Target, a DUF305 domain-containing protein from Methylobacteriaceae: MQMSGSRGVPAGADYNESDADFMMRMVPHHRMAVSMAASAYSNAKNPFVRDFALKIFAAQKAEIENMERWLMARGLKPASSM

Starting antibody Fv: VH: QVQLVQSGAEVKKPGSSVKVSCKASGGSISLDFISWVRQAPGQGLEWMGWIFASLGSANYAQKFQGRVIITADESSNTAYMELNSLKSEDTAVYYCAKLDALPDPSDSNSNTFALDIWGQGTMVTVSS VL: DIVLTQTPLSLPVSLGDQASISCRSSQSLLESDGNTYLHWYLQKPGQSPKLLIYKISNRASGVPDRFSGSGSGTDFTLKISRVEAEDLGVYFCSQHSIPRPGTFGAGTKLELK

Here is the predicted structure of the unmutated complex.
Amino acid sequence: MQMSGSRGVPAGADYNESDADFMMRMVPHHRMAVSMAASAYSNAKNPFVRDFALKIFAAQKAEIENMERWLMARGLKPASSM
Amino acid sequence: QVQLVQSGAEVKKPGSSVKVSCKASGGSISLDFISWVRQAPGQGLEWMGWIFASLGSANYAQKFQGRVIITADESSNTAYMELNSLKSEDTAVYYCAKLDALPDPSDSNSNTFALDIWGQGTMVTVSS
Amino acid sequence: DIVLTQTPLSLPVSLGDQASISCRSSQSLLESDGNTYLHWYLQKPGQSPKLLIYKISNRASGVPDRFSGSGSGTDFTLKISRVEAEDLGVYFCSQHSIPRPGTFGAGTKLELK
């Protein structure tokens, strides 16, 4: 018997359920942060806020791409929401 | 890698409108800035505006303000540029391009903000 | 809007020559984050522009090392150490910095003779 809602980590995988859960759930959190950062630096008056938002945008967008690549290589998909 | 494929060439009369599509494949454009650039025959490149697709917020060059509408549809992974009240001087090739906002590989604390991926272009001819 | 002035507008060369193209901006392109978002594109006949150099001096992927960019503030230069046939076309400098409107230079046509 298998639990309903399990991710079904394959036997012998190089990852466990905790790894999958983190990677799958962190993507939508990062997407929200990237969108907030894009809005902030596009509309900012203060140069510190603009530059801070720009760094967040770039870094977290790159992290999304890395996490999505890690997920895709293992037949996983990002969670649809947080 | 993302690829951008634009809609086909169009012939339009003065005073009409044109809407050019820019469909992405090989990746989502939801978190990208998509720019529109045009080039009249034998002329240079002219920036028209850009959009951040997931927010739907667009920015326009002053020359085109009031005549251009840039939109995006996340579900079809497609950006659009609509130009209204066409004049003969709007005859041009219209390009979409993705703005690369990723960190610079040679400097992890900076961004490129270069137009790294371009569509093939859409010729729009405005003639009476 | 920031105006980018390229010189020369036409640059006739022989294959193997060194070529140098200048781009001058109407104001400093140094941003508050310490970056300068000045880029170079090459457009070959009948093709879309392709990114060549980004942020003054960084070669885009697949761009040979005979291309180099330099400059600061308002004055920028693209150099080709030895022109090859595949290098012919129109070179554009550009500046893009969201939210500031992007602009392009008028272009420099690199052509034989």

The site is mostly helical. A largely nonpolar patch of V34, A38, Y41, L54, F57 and A58 is bordered by the charged R31, R50, D51, K55 and K61. Target residues have no prefix, while H: and L: mark the binder's heavy and light chains, each numbered sequentially. All structures and binding effects here are computed, not measured.

## Candidate 1

The substitutions are H:L31M and L:I98R. H:L31 in CDR-H1 lies against R31 and V34, with a backbone hydrogen bond to K61; L:I98 in CDR-L3 touches Y41. Predicted affinity, with the starting design as reference, is maintained, and neither substitution is kept.

The methionine retains the packing but loses the hydrogen bond, and the arginine sits beside the like-charged R50. New contacts elsewhere, including H:W50 on Y41, may compensate.

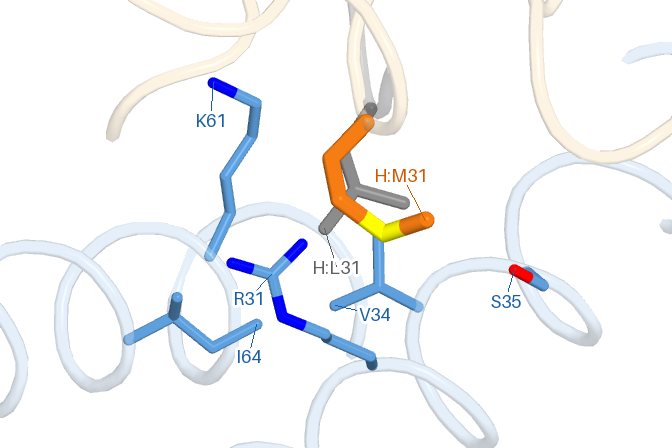
H:L31M, old side chain gray and new orange, with target residues R31, V34 and K61 in blue. The close-ups each come from a single predicted structure, whose polar contacts are dashed; the description keeps to bonds found in a majority of the models.

## Candidate 2

H:F52Y adds a hydroxyl to a CDR-H2 ring resting on A38 and F57, and H:N109G removes a CDR-H3 side chain that grazes K55. The predicted effect on binding is unfavorable.

No reliable pose emerges, so contacts cannot explain the loss.

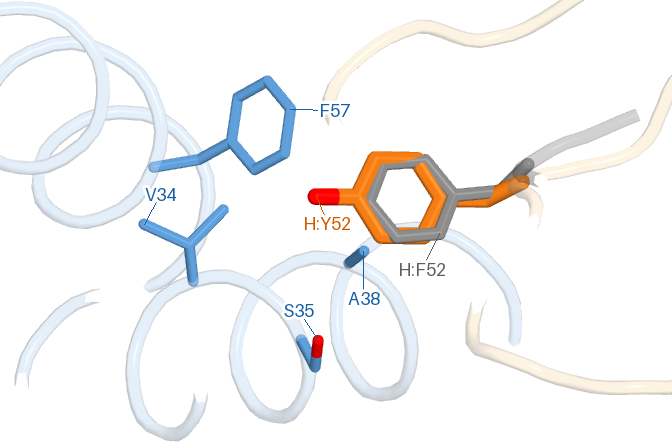
H:F52Y beside V34, S35, A38 and F57.

## Candidate 3

H:A53L and H:S57K alter CDR-H2 residues with no lasting target contact, while H:N111Y replaces a CDR-H3 residue touching L54. Carrying these, the binder is predicted to bind far more strongly, and it becomes the running best.

H:Y111 spans L54, K55 and A58. H:F113 gains F57 and L:D33 forms a salt bridge with R50, although H:P103 loses its packing. The tyrosine's broader coverage is the likeliest cause, since the other new residues stay off the target, but it is not tested alone.

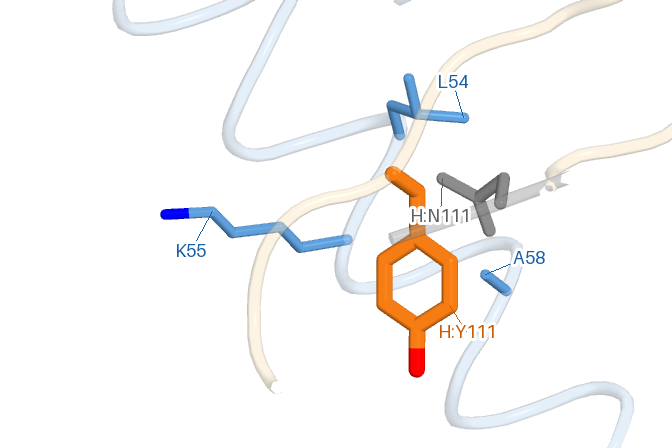
H:N111Y beside L54, K55 and A58.

## Candidate 4

H:F33N, H:A101K and H:F113L all replace residues touching F57; H:F33 also meets A38, and H:F113 meets Y41 and L54. Computed affinity, relative to the running best, decreases sharply.

The binder cannot be placed with confidence. Removing aromatic rings and adding a charge plausibly suits this nonpolar patch poorly.

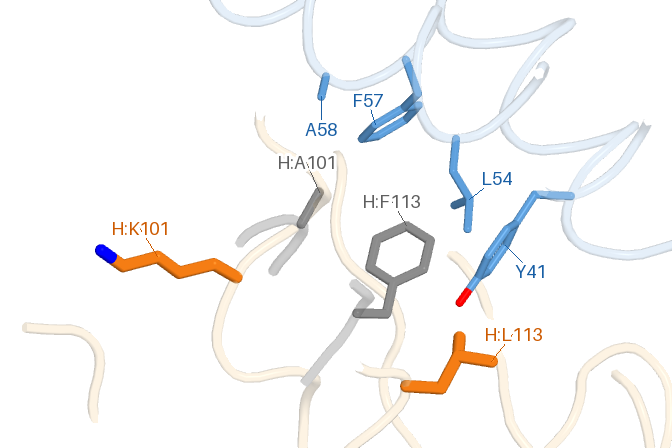
H:F113L and H:A101K near Y41, L54, F57 and A58.

## Candidate 5

H:F33M replaces the ring on A38 and F57. L:S97Y and L:P99W enlarge residues that brush Y41 and, for the proline, S42. The computed call on binding is strongly unfavorable.

The pose is uncertain, leaving lost ring packing and crowding near Y41 as conjectures.

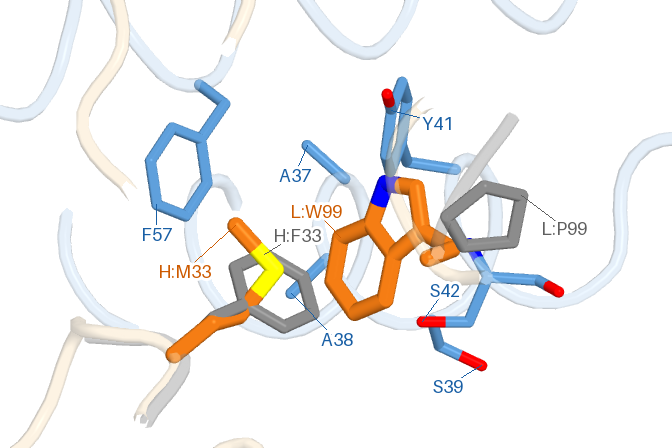
L:P99W and H:F33M overlaid on the earlier design's pose, near A38, Y41, S42 and F57.

## Candidate 6

H:L31H changes the leucine on R31 and V34, and H:N109T a marginal neighbor of K55. The modelled interaction is weaker than that of the running best.

The histidine keeps R31 and the bond to K61 but loses V34, while the threonine stays marginal. H:Y111 also leaves K55, and the L:D33 salt bridge breaks. A polar ring probably matches V34 less well than leucine does.

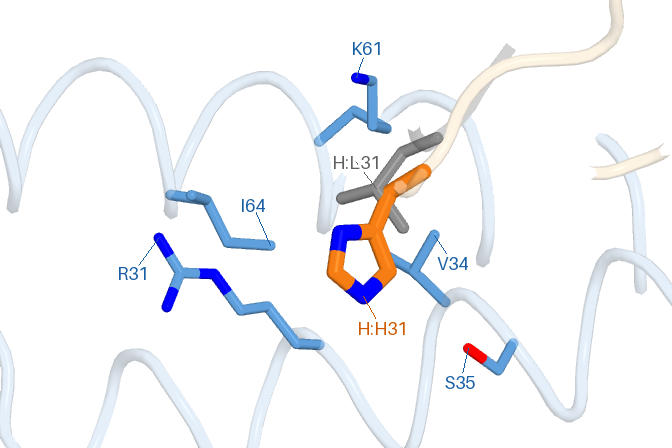
H:L31H beside R31, V34 and K61.

## Candidate 7

H:S30E puts a charge at a position with no steady contact, and H:Y111I replaces the ring across L54, K55 and A58. Predicted affinity decreases against the running best.

H:E30 forms a salt bridge with R31, while H:I111 keeps L54 and A58 but misses K55. The new ion pair apparently does not repay the lost aromatic surface.

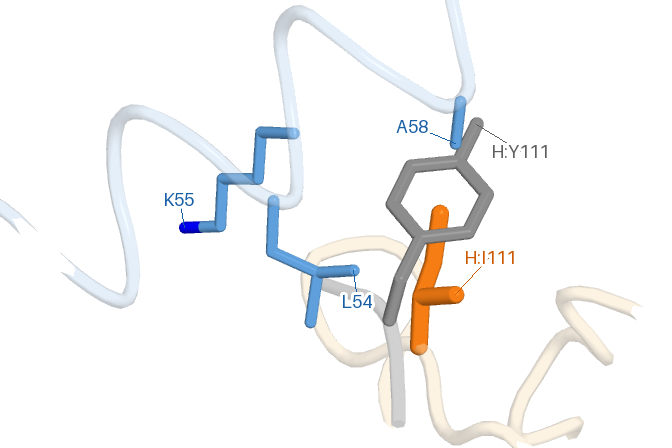
H:Y111I beside L54, K55 and A58.

## Candidate 8

H:F52T shrinks the residue covering S35, A38 and F57. H:N109Q and L:S97E change residues that skim K55 and Y41, respectively. Evaluated for binding, the set is predicted to be very unfavorable.

There is no dependable pose to inspect. Loss of the H:F52 ring is one suspect, and a charge near Y41 another.

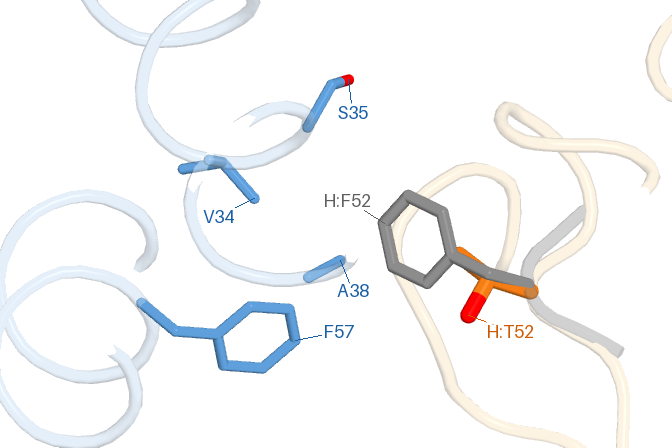
H:F52T overlaid on the earlier design's pose, near S35, A38 and F57.

## Candidate 9

L:D33Y and L:Y37R both lie in CDR-L1. The aspartate pairs with R50 but sits near the like-charged D51, and the tyrosine only grazes R50. With both substitutions, the modelled interaction is stronger, and this becomes the running best.

L:Y33 rests on P47 and F48, and L:R37 forms a salt bridge with D51 despite lying near R50. New packing and a better charge match to D51 may both contribute.

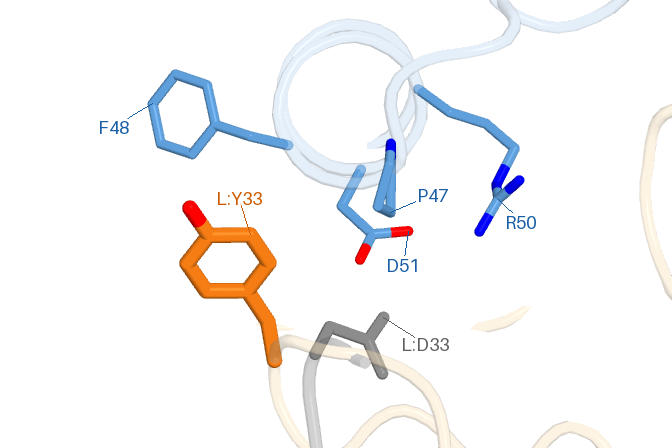
L:D33Y among P47, F48, R50 and D51.

## Candidate 10

H:L31W enlarges the residue on R31 and V34, H:F33Y extends the ring on A38 and F57, and L:N35R replaces a faint contact with D51. Expected affinity falls below that of the running best.

H:Y33 adds hydrogen bonds to S42 and the A38 backbone, and L:R35 pairs with D51. However, that arginine approaches K55, H:Y111 leaves K55, and H:W31 loses V34. Repulsion and lost packing seem to outweigh the polar gains.

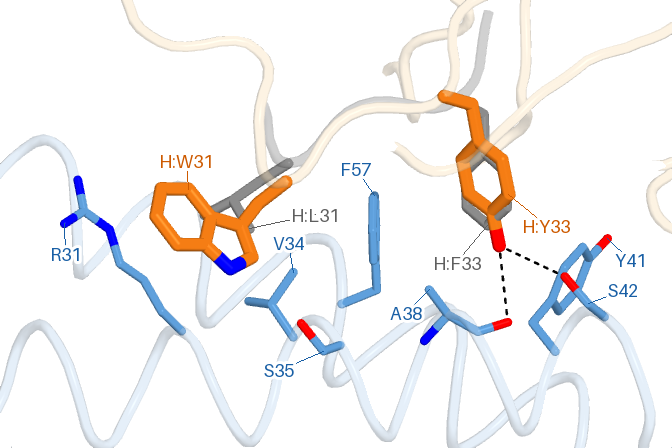
H:L31W and H:F33Y near R31, V34, A38, S42 and F57.

## Candidate 11

H:F52N removes the ring on S35, A38 and F57, and H:Y111I the ring on L54, K55 and A58. The predicted effect on binding is strongly unfavorable.

H:N52 scarcely reaches A38, and H:I111 again misses K55. The H:L31 bond to K61 and the L:R37 salt bridge also disappear. The drop exceeds that of candidate 7, which shares H:Y111I, suggesting that H:F52 matters.

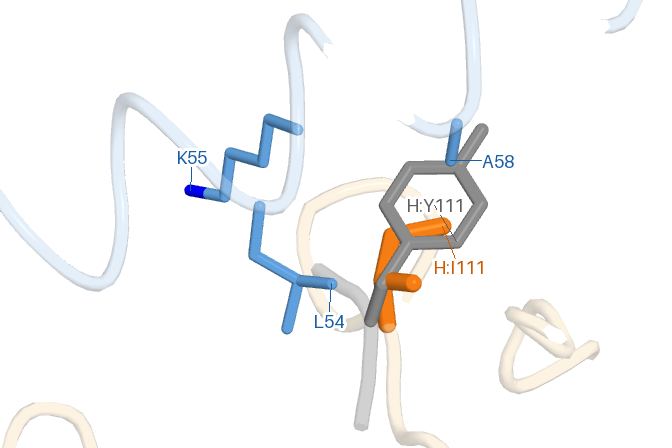
H:Y111I with L54, K55 and A58.

## Candidate 12

H:F33V and H:F52W resize the rings sharing A38 and F57, and L:R37L removes the partner of D51. Carrying these, the binder forms a far weaker predicted interaction than the running best.

H:W52 reaches A38, Y41 and F57, but H:V33 and L:L37 hold no steady contact. A larger ring at H:52 apparently cannot make up for those losses.

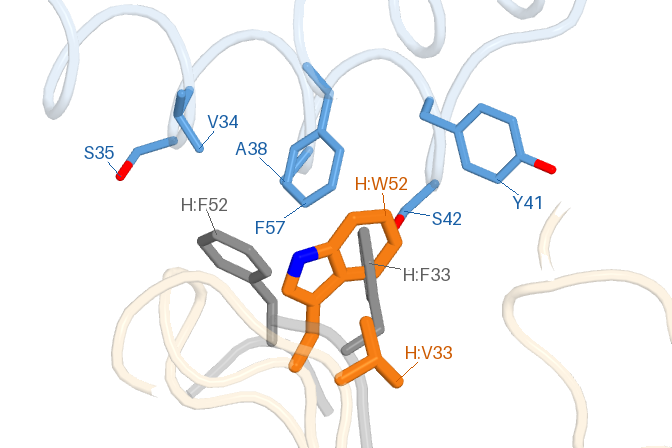
H:F52W and H:F33V near A38, Y41 and F57.

## Candidate 13

H:A101L enlarges a residue lightly touching L54, F57 and A58, and L:E31D shortens one paired with R50. Computed affinity decreases from the running best.

H:L101 packs against F57, A58 and K61, but H:Y111 loses L54 and K55, and L:D31 gives up R50 while staying near D51. The leucine may displace the tyrosine, and the shorter acid may keep only the repulsion.

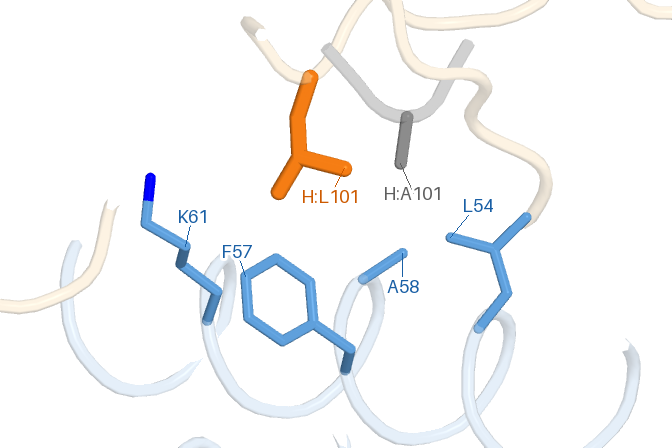
H:A101L among L54, F57, A58 and K61.

## Candidate 14

H:S106R and L:P99Q alter residues currently off the target, while L:R37P replaces the arginine paired with D51. The computed call is neutral, and the running best stands.

L:Q99 hydrogen-bonds to Y41 and lies against Y41 and R50; H:R106 and L:P37 make no lasting contact. The glutamine may offset the lost salt bridges to D51 and, from L:E31, to R50, or those bridges may be worth little.

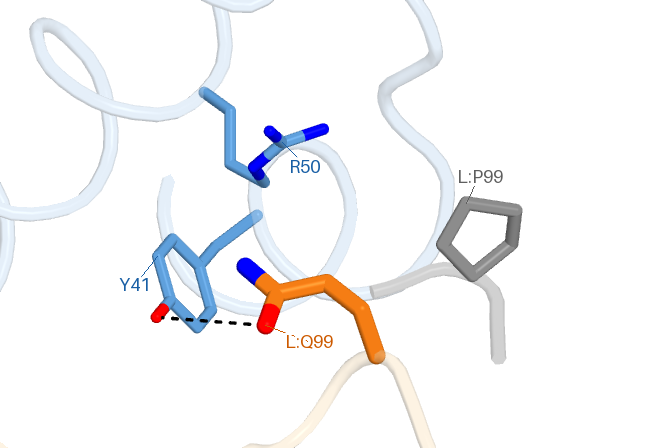
L:P99Q beside Y41 and R50.

## Candidate 15

H:S54N lengthens a CDR-H2 residue just reaching S35, and L:I98V trims one lying on Y41 and R50. The predicted interaction is stronger than that of the running best, and both substitutions are kept.

H:N54 hydrogen-bonds to S35, while L:V98 retains both neighbors. The hydrogen bond is a plausible cause, though the valine may also fit better.

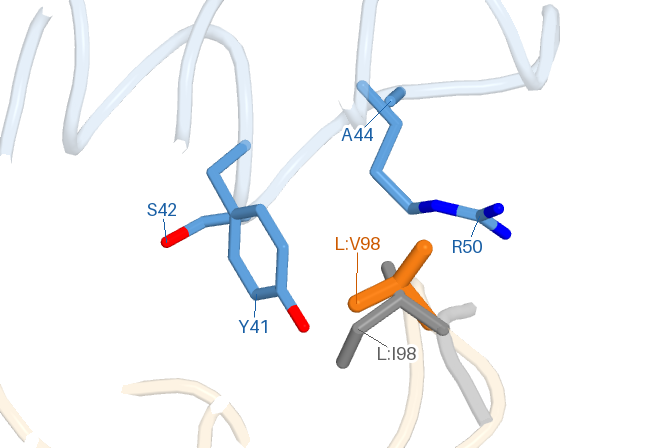
L:I98V among Y41, S42, A44 and R50.

## What the target wants

Candidate 15 is the overall best, carrying H:A53L, H:S54N, H:S57K, H:N111Y, L:D33Y, L:Y37R and L:I98V. Its predicted binding is far better than that of the start, with moderate confidence in the modelled interface.

Final sequence: VH: QVQLVQSGAEVKKPGSSVKVSCKASGGSISLDFISWVRQAPGQGLEWMGWIFLNLGKANYAQKFQGRVIITADESSNTAYMELNSLKSEDTAVYYCAKLDALPDPSDSNSYTFALDIWGQGTMVTVSS VL: DIVLTQTPLSLPVSLGDQASISCRSSQSLLESYGNTRLHWYLQKPGQSPKLLIYKISNRASGVPDRFSGSGSGTDFTLKISRVEAEDLGVYFCSQHSVPRPGTFGAGTKLELK

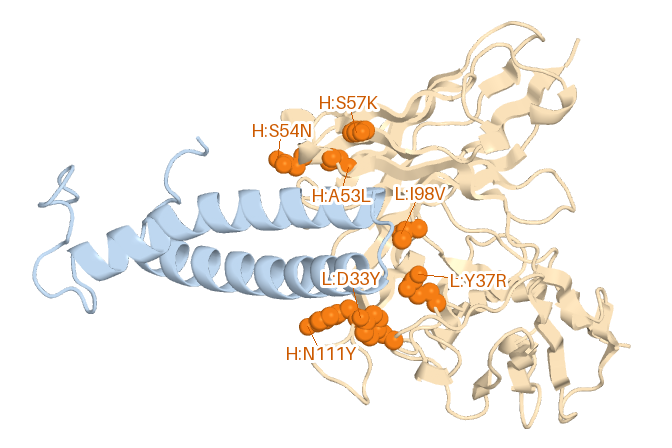
The final complex, target pale blue and binder pale orange, with side chains that differ from the start as orange spheres.

The predictions favor an aromatic core: phenylalanines at H:33, H:52 and H:113 around F57, and tyrosine at H:111 across L54, K55 and A58. Around it, they favor leucine at H:31 against V34, an acid at H:32 for K61, a small residue at H:101 and a hydrogen-bonding amide at H:54 for S35.

On the light chain, they favor an aromatic L:33 by F48, glutamate at L:31 to reach R50, and a compact nonpolar L:98 on Y41. Arginine at L:37 suits D51 but appears replaceable.

Because the substitutions come in groups, these preferences are inferences. The predictions argue against shrinking the core rings, putting rings at H:31, crowding H:101, or trading packing for salt bridges at the rim.